Scientist: The target is a bacterial transcriptional regulator of the MerR family: MNIKKFSIVTNISAHTLRYYEKIGLLKQIERNSSGHRYFTQKDVVWVEFIKRLKETGMPLKQILKYADLRAIGISTSGLRMQVLEEHALMLEEKIAEEQSHLQMLKTKIQHYSKIVT

The starting minibinder is: MILELRAEARYLLRKVFDLNRAARQKLGFGNPEAQRLRAAFLKYRKIYLGFMASPPENNSEEGLRELIRAFKKLAREFKRAMRKQ

Predicted complex (target, then binder):
Amino acid sequence: MNIKKFSIVTNISAHTLRYYEKIGLLKQIERNSSGHRYFTQKDVVWVEFIKRLKETGMPLKQILKYADLRAIGISTSGLRMQVLEEHALMLEEKIAEEQSHLQMLKTKIQHYSKIVT
Amino acid sequence: MILELRAEARYLLRKVFDLNRAARQKLGFGNPEAQRLRAAFLKYRKIYLGFMASPPENNSEEGLRELIRAFKKLAREFKRAMRKQ
Repeated sequence: MNIKKFSIVTNISAHTLRYYEKIGLLKQIERNSSGHRYFTQKDVVWVEFIKRLKETGMPLKQILKYADLRAIGISTSGLRMQVLEEHALMLEEKIAEEQSHLQMLKTKIQHYSKIVT
Repeated sequence: MILELRAEARYLLRKVFDLNRAARQKLGFGNPEAQRLRAAFLKYRKIYLGFMASPPENNSEEGLRELIRAFKKLAREFKRAMRKQ
């Protein structure tokens, strides 16, 4: 598909997609006989994965490291897993911290519930 | 004392996390001992997160000390496994 269709499918502006190619998030994008970018379903799956990583707060530097490893091929599968594992640990600690704050808040709410009823 | 125990557990978690990464790279991702030690690490990480998901005043001091001992033992096991190479 061309960049216009790819932009619609991924819900990412063509400008942002060109930036992703420039910085190395999108690698080895093919060109058709007219010199225009040609995107595949594999590229859609990859971009959707990038979007999820960004949504979880993964730093751009880490996402670029993952992209570089992915471009090498299956030999880096273990290293790619380790990048995701480090991010997951950070995210789990943030979730635990928020759960602790929520628990303290619920205790306070329960205290006031006894007073008003 | 609970805040100090929580801080020590967090430090040890990070240390064992780094040892797990190093062991998997050095011994190989398919190495049976590395996989067993990784499984043990994941078990104690879950327990650690359980402590951190509760307010400090709700944590057991003995539970945190037990976790700290487990992390220290696991760190030694990772280091020993890597020295056998």

All structures and binding changes here are computed predictions, unconfirmed by measurement.

Should I prioritize a candidate that changes the binder's leucine 13 to phenylalanine and alanine 53 to glutamine?

Colleague: No, predicted binding falls. In the starting binder, Leu13 on helix 1 only grazes the target's Leu89 and Glu93. Ala53 on helix 2 rests against target Ala96 and Gln99, with a backbone-to-backbone hydrogen bond to Ser100. Added bulk may spoil the fit, but the candidate has no reliable bound structure to show this.

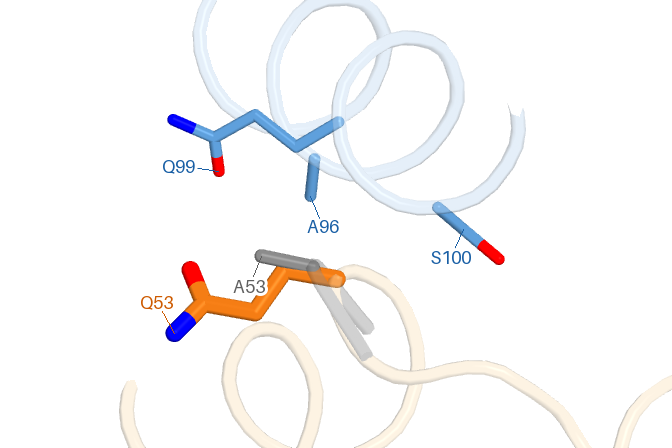
Binder alanine 53 to glutamine, with the old side chain gray, the new one orange, and target Ala96, Gln99 and Ser100 blue. Only one of the repeated predictions is pictured each time, with dashes for its possible hydrogen bonds; the description keeps to bonds found in a majority of the models.

Scientist: Is a candidate with arginine 10 to lysine and arginine 45 to lysine expected to keep, gain or lose binding?

Colleague: It is likely to lose binding. The binder's Arg10 brushes target Glu93, while its Arg45 lies against target Leu89 and forms a salt bridge with Glu92. Both swaps keep the positive charge, yet the binder's placement becomes uncertain, which suggests that charge alone is not enough.

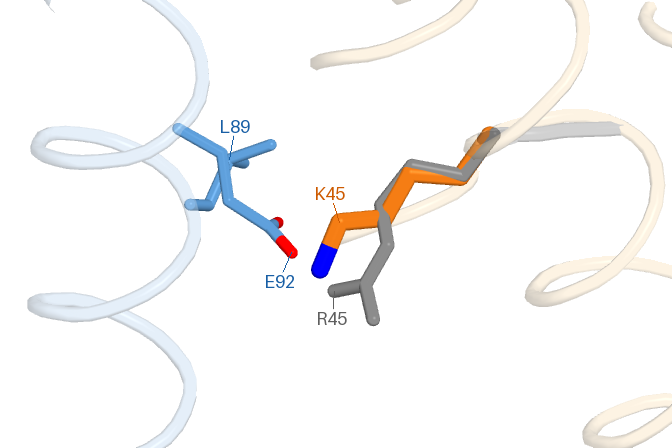
Binder arginine 45 to lysine, overlaid on the earlier design's pose, with target Leu89 and Glu92.

Scientist: After leucine 13 to phenylalanine and alanine 53 to serine, is binding predicted to be more or less avid?

Colleague: Less avid, by the prediction, and with no clear binding arrangement. Serine is a much smaller change than glutamine beside target Ala96 and Gln99. Suspicion falls on the binder's Phe13, which accompanies both, but neither candidate isolates it.

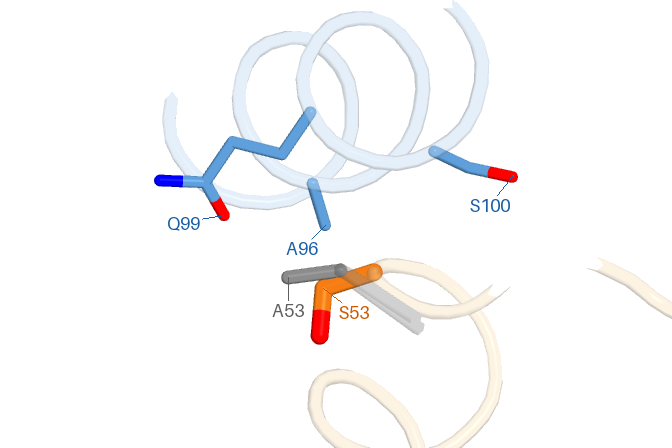
Binder alanine 53 to serine, with target Ala96, Gln99 and Ser100.

Scientist: Tell me how arginine 45 to lysine alone alters the interaction.

Colleague: The predicted interaction is diminished, so the starting design remains the running best. Lysine is shorter and lacks arginine's flat guanidinium group, so in this setting it may be less able to engage target Leu89 and Glu92 together. That is an inference, since the candidate cannot be placed reliably.

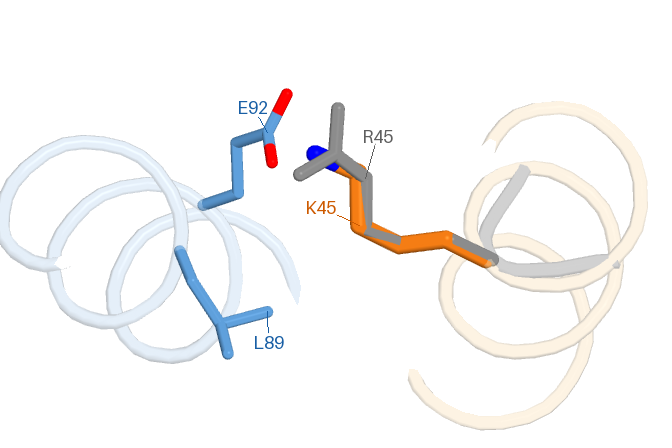
Binder arginine 45 to lysine, superimposed on the earlier design's pose beside target Leu89 and Glu92.

Scientist: Would arginine 14 to glycine with leucine 49 to arginine bind any differently from the running best?

Colleague: Yes, it is predicted to bind more weakly. The binder's Arg14 hardly reaches target Glu86, but its Leu49 nestles against target Glu92 and Glu93. Glycine could loosen helix 1, and arginine could fit poorly despite its acidic neighbours. Without a dependable bound structure, either swap could be responsible.

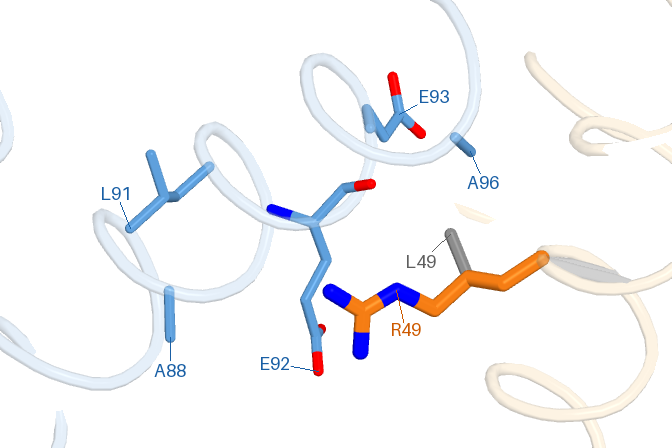
Binder leucine 49 to arginine, overlaid on the earlier design's pose, with target Ala88, Leu91, Glu92, Glu93 and Ala96.

Scientist: If we change arginine 21 to glutamate and arginine 24 to serine, do we lose predicted affinity?

Colleague: No, predicted affinity is roughly kept, though the swaps are not carried forward. Binder position 21 still leans on target Gln82 and keeps a backbone hydrogen bond to it, but its salt bridge with Glu86 becomes a meeting of like charges. Position 24 gives up its salt bridge with target Glu85 and just grazes Gln82. These bridges may add little, or the swaps may offset each other.

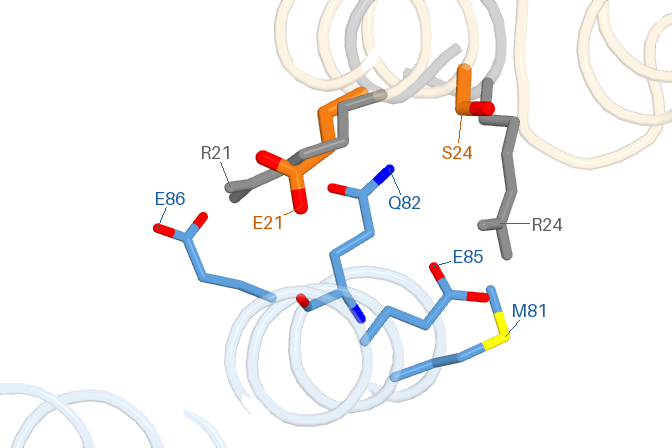
Binder arginine 21 to glutamate and arginine 24 to serine, with target Met81, Gln82, Glu85 and Glu86.

Scientist: Should I prioritize arginine 45 to lysine together with serine 54 to glutamine?

Colleague: Yes, predicted binding rises sharply, and this becomes the running best. The binder's Lys45 keeps the salt bridge with target Glu92 but leaves Leu89. In the binder's loop, Gln54 only skims target Ser100 and Gln103, as serine does. Elsewhere, binder Arg21 loses its backbone hydrogen bond to target Gln82, and binder Phe29 lifts off target Gly78 and Gln82. Since the lysine swap alone fares worse, Gln54 appears to make the difference, although the contacts do not explain how.

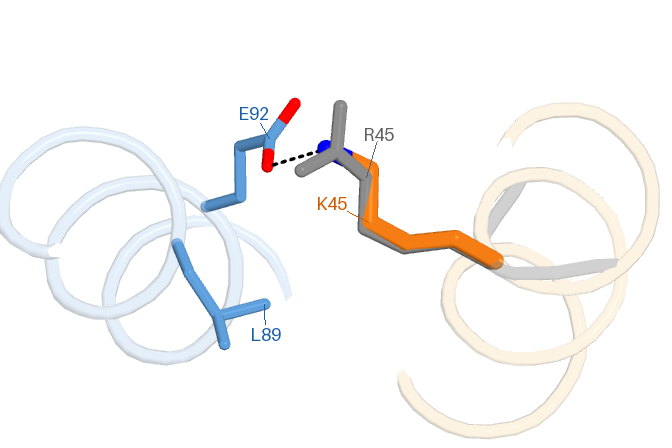
Binder arginine 45 to lysine, with target Leu89 and Glu92.

Scientist: On that new background, is arginine 10 to lysine expected to keep, gain or lose binding?

Colleague: It is expected to lose a great deal. In the running best, the binder's Arg10 forms a salt bridge with target Glu93. With lysine, no trustworthy bound arrangement emerges. Perhaps this version of the binder depends on arginine's longer reach.

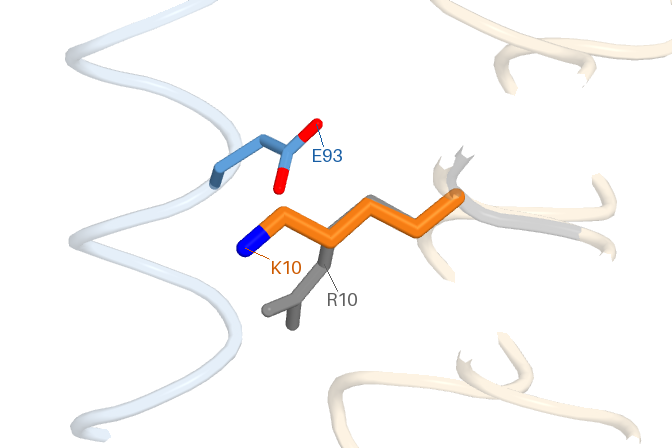
Binder arginine 10 to lysine, overlaid on the earlier design's pose, with target Glu93.

Scientist: After arginine 10 to lysine plus arginine 21 to glutamine, is modelled binding more or less avid?

Colleague: Far less avid, the prediction says. Besides altering the partner of target Glu93, this removes the charge of binder Arg21, which pairs with target Glu86 while lying against Gln82. The new contacts are uncertain. The lysine swap already causes a large drop alone, so the glutamine's share is unknown.

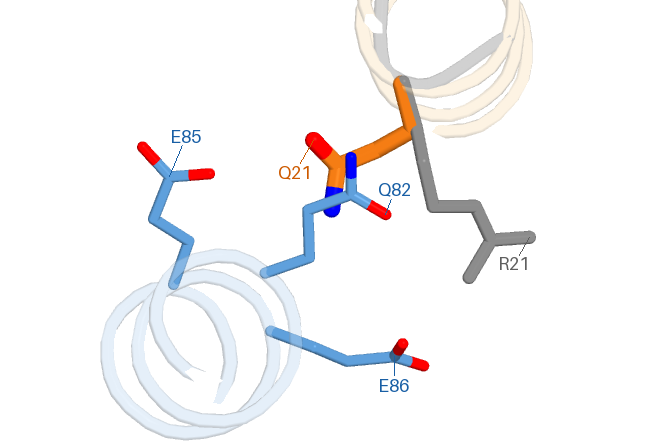
Binder arginine 21 to glutamine, superimposed on the earlier design's pose, with target Gln82, Glu85 and Glu86.

Scientist: Tell me how phenylalanine 17 to arginine alters the interaction.

Colleague: The computed interaction is diminished. Phe17, on the binder's helix 1, lies across target Glu85, Glu86 and Leu89. Arginine keeps only the last two and forms no salt bridge. Binder Arg14 also switches from target Glu86 to Glu93, and binder Phe29 gains contact with target Gly78 and Leu79. A flat ring probably covers the leucine and the glutamates' carbon stems better than a flexible, charged chain.

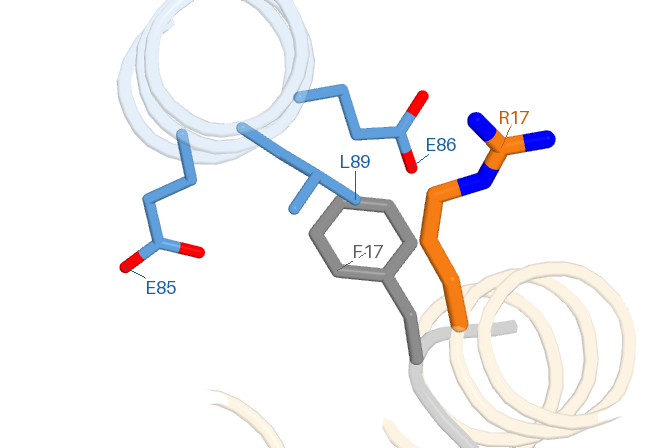
Binder phenylalanine 17 to arginine, with target Glu85, Glu86 and Leu89.

Scientist: Would arginine 24 to glutamine bind any differently from the running best?

Colleague: Yes, much more strongly in the prediction, making it the new running best. The binder's Gln24 gives up the salt bridge with target Glu85 and only brushes Gln82. Nearby on helix 1, Gln25 settles against target Leu79, and Arg21 regains its backbone hydrogen bond to target Gln82, though it nears the target's like-charged Lys65. Binder Pro55 leaves target Met104. A smaller, neutral residue may let its neighbours seat better, outweighing the lost bridge.

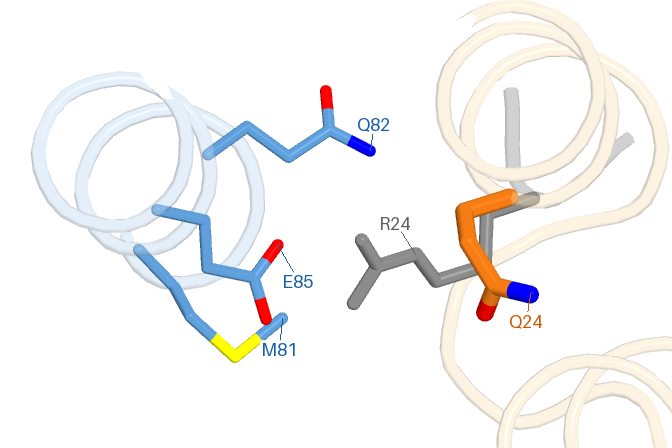
Binder arginine 24 to glutamine, with target Met81, Gln82 and Glu85.

Scientist: If we now change arginine 10 to lysine, do we lose predicted affinity?

Colleague: No, predicted affinity is about the same, and the running best keeps Arg10. The salt bridge with target Glu93 fades to a slight touch. The same swap is very costly without binder Gln24, so that residue may make the interface less dependent on this bridge.

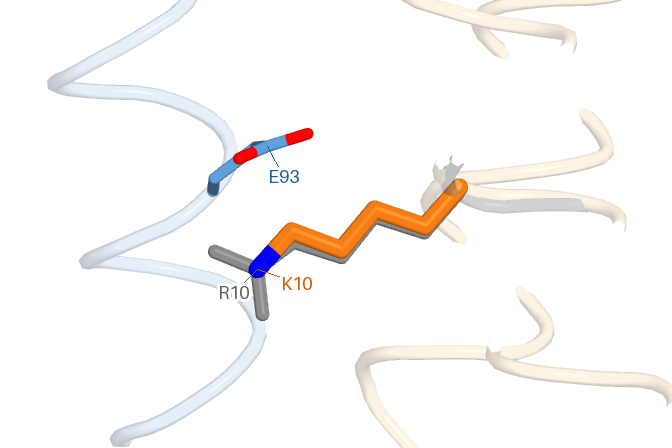
Binder arginine 10 to lysine, with target Glu93.

Scientist: Should I prioritize glutamine 25 to phenylalanine?

Colleague: No, computed binding falls. The binder's Gln25 sits against target Leu79 and Gln82 and hydrogen bonds to the latter. Phenylalanine keeps only the leucine contact. Its ring suits a nonpolar neighbour but cannot replace the amide's hydrogen bond, which plausibly accounts for the loss.

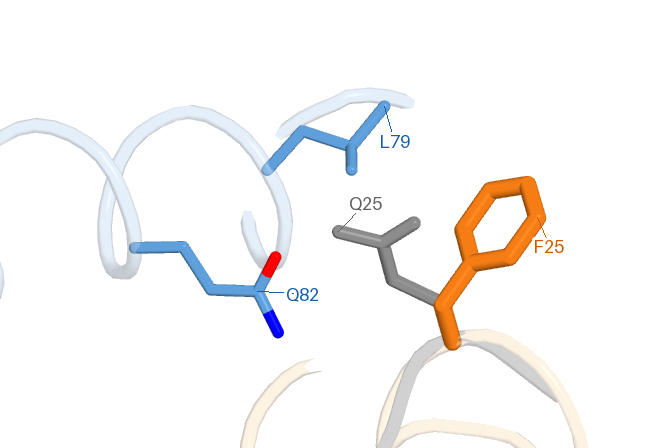
Binder glutamine 25 to phenylalanine, with target Leu79 and Gln82.

Scientist: Is phenylalanine 17 to lysine expected to keep, gain or lose binding?

Colleague: A large loss is expected. The binder's Lys17 touches target Glu86 and Leu89 and even forms a salt bridge with Glu86, but no longer covers Glu85. Among other shifts, binder Arg14 again moves from target Glu86 to Glu93, and binder Gln54 loses the backbone hydrogen bond to target Ser100 that it has in the running best. As with arginine, a positive charge seems a poor substitute for the ring.

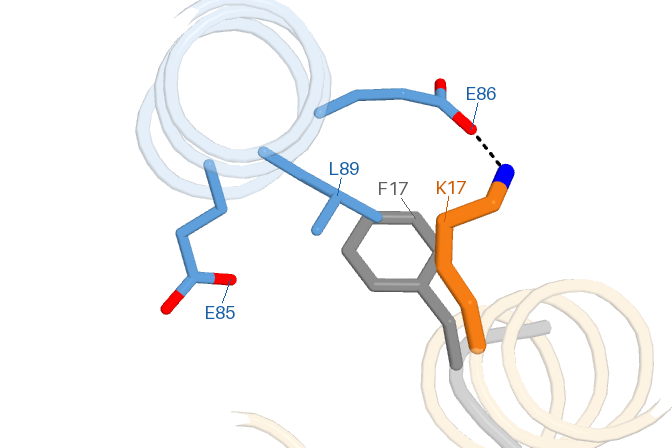
Binder phenylalanine 17 to lysine, with target Glu85, Glu86 and Leu89.

Scientist: After methionine 52 to alanine, is predicted binding more or less avid?

Colleague: Apparently neither; predicted binding is about level, and the running best stands. Either residue at this spot on the binder's helix 2 only skims target Ala96, Glu97 and Ser100, so trimming the side chain probably removes little. Binder Pro55 regains contact with target Met104, without evident benefit.

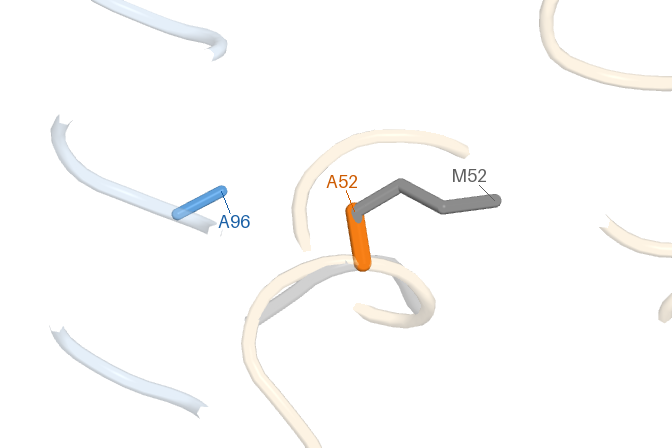
Binder methionine 52 to alanine, with target Ala96.

Scientist: Tell me how arginine 14 to valine alters the interaction.

Colleague: The modelled interaction is diminished. In the running best, binder Arg14 forms a salt bridge with target Glu86, whereas valine makes no lasting contact. Binder Arg21 also stops resting on target Gln82. The binder's Asp18 is no longer near the like-charged target Glu86, and its Pro55 reaches target Met104, but these gains apparently do not cover the losses.

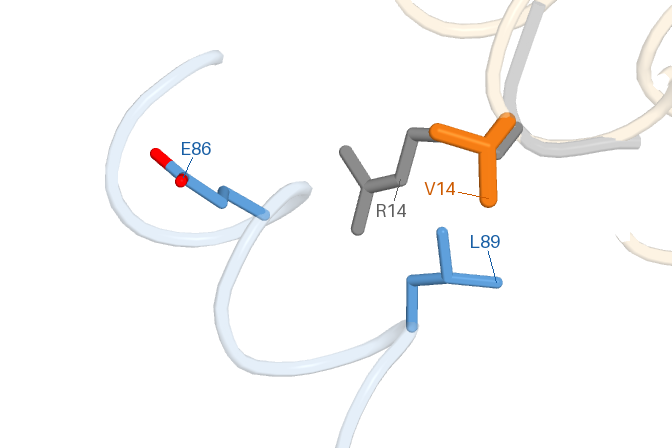
Binder arginine 14 to valine, with target Glu86 and Leu89.

Scientist: Would phenylalanine 29 to leucine with proline 55 to serine bind any differently from the running best?

Colleague: Yes, it is predicted to bind far more weakly. Both are loop positions in the binder. Phe29 spreads over target Gly78, Leu79, Met81 and Gln82, while leucine reaches only Met81. Ser55 replaces proline's snug contact with target Gln103 with hydrogen bonds. Binder Gln24 and Asn58 add hydrogen bonds too, but binder Gln25 leaves target Leu79. The polar gains seem not to repay the lost packing, though neither swap is isolated.

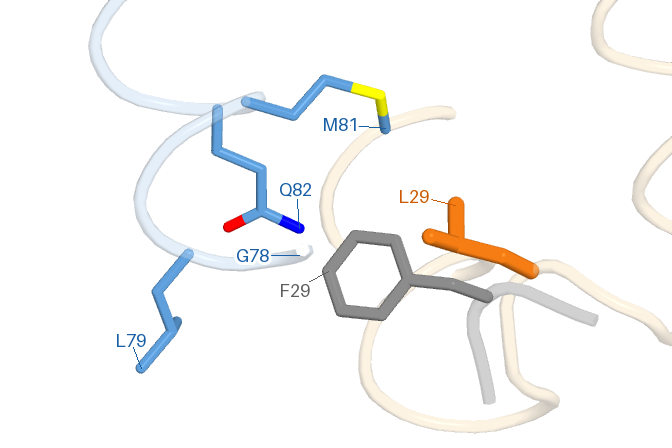
Binder phenylalanine 29 to leucine, with target Gly78, Leu79, Met81 and Gln82.

Scientist: If we change phenylalanine 29 to histidine and tyrosine 48 to leucine, do we lose predicted affinity?

Colleague: Yes, predicted affinity falls steeply. The binder's smaller, more polar His29 merely grazes target Met81. On helix 2, its Tyr48 hydrogen bonds to target Glu93, while leucine has no hydroxyl and finds no stable partner. Other contacts shift, including a new salt bridge from binder Arg10 to target Glu97. Either swap could drive the drop.

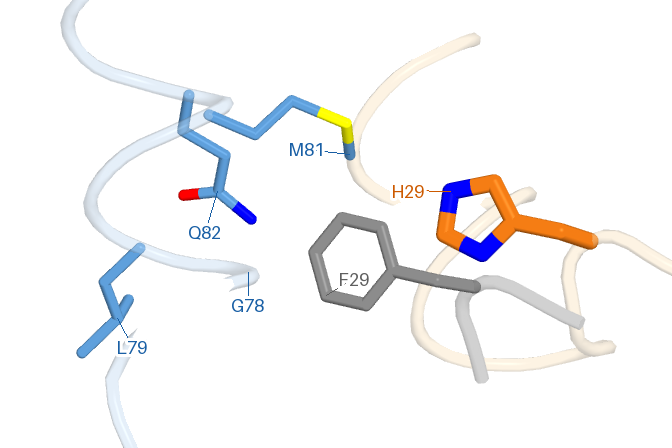
Binder phenylalanine 29 to histidine, with target Gly78, Leu79, Met81 and Gln82.

Scientist: Should I prioritize lysine 45 to arginine with methionine 52 to arginine?

Colleague: No, predicted binding falls. The binder's Arg45 keeps the salt bridge with target Glu92 and recovers contact with Leu89, and its Arg52 adds a bridge to target Glu97. These contacts look favorable, so they do not explain the result, and neither swap can be singled out.

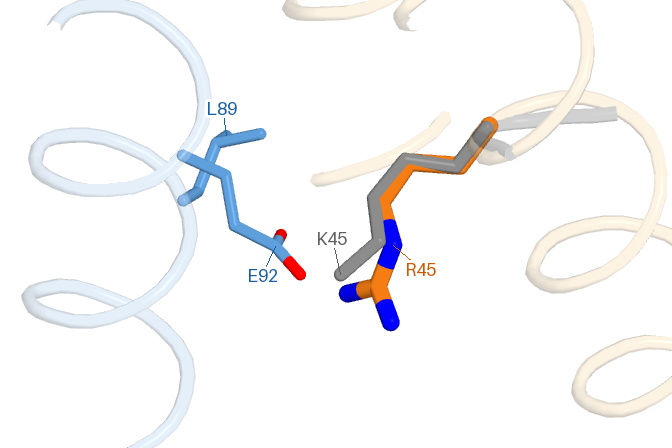
Binder lysine 45 to arginine, with target Leu89 and Glu92.

Scientist: Which candidate is best overall?

Colleague: The one carrying arginine 24 to glutamine, arginine 45 to lysine and serine 54 to glutamine. It is predicted to bind far better than the start, with a confidently modelled interface.

Its sequence is: MILELRAEARYLLRKVFDLNRAAQQKLGFGNPEAQRLRAAFLKYKKIYLGFMAQPPENNSEEGLRELIRAFKKLAREFKRAMRKQ

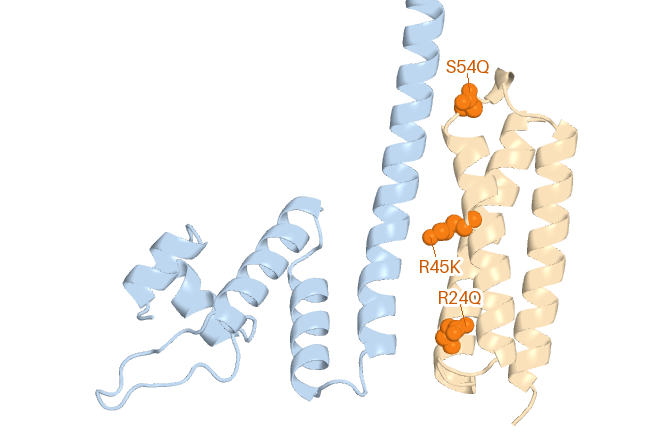
The whole final complex, with the target pale blue, the binder pale orange, and side chains that differ from the start as orange spheres.

Scientist: What does this target want from a binder?

Colleague: The predictions favor aromatic cover on a largely acidic helical surface. Binder Phe17 lies over target Glu85, Glu86 and Leu89, and binder Phe29 over target Gly78, Leu79, Met81 and Gln82. The binder's Leu49, Ala53 and Pro55 extend the nonpolar contact as far as target Gln103. Of these positions, only 17 is changed on its own.

Around them, the favored design has hydrogen-bonding residues: binder Gln25 for target Gln82, binder Tyr48 for target Glu93, and binder Gln54, with a backbone hydrogen bond to target Ser100. The binder's positive Arg10, Arg14, Arg38 and Lys45 pair with target Glu93, Glu86, Glu85 and Glu92, respectively.

More positive charge is not always favored, however. Binder position 24 does much better with neutral glutamine than with arginine, and position 52 tolerates alanine. The predictions argue against a positive residue at 17, phenylalanine at 25, valine at 14 and, less certainly, smaller side chains at 29. They also favor judging each swap in its current setting, since even arginine to lysine can be costly in one candidate and harmless in another.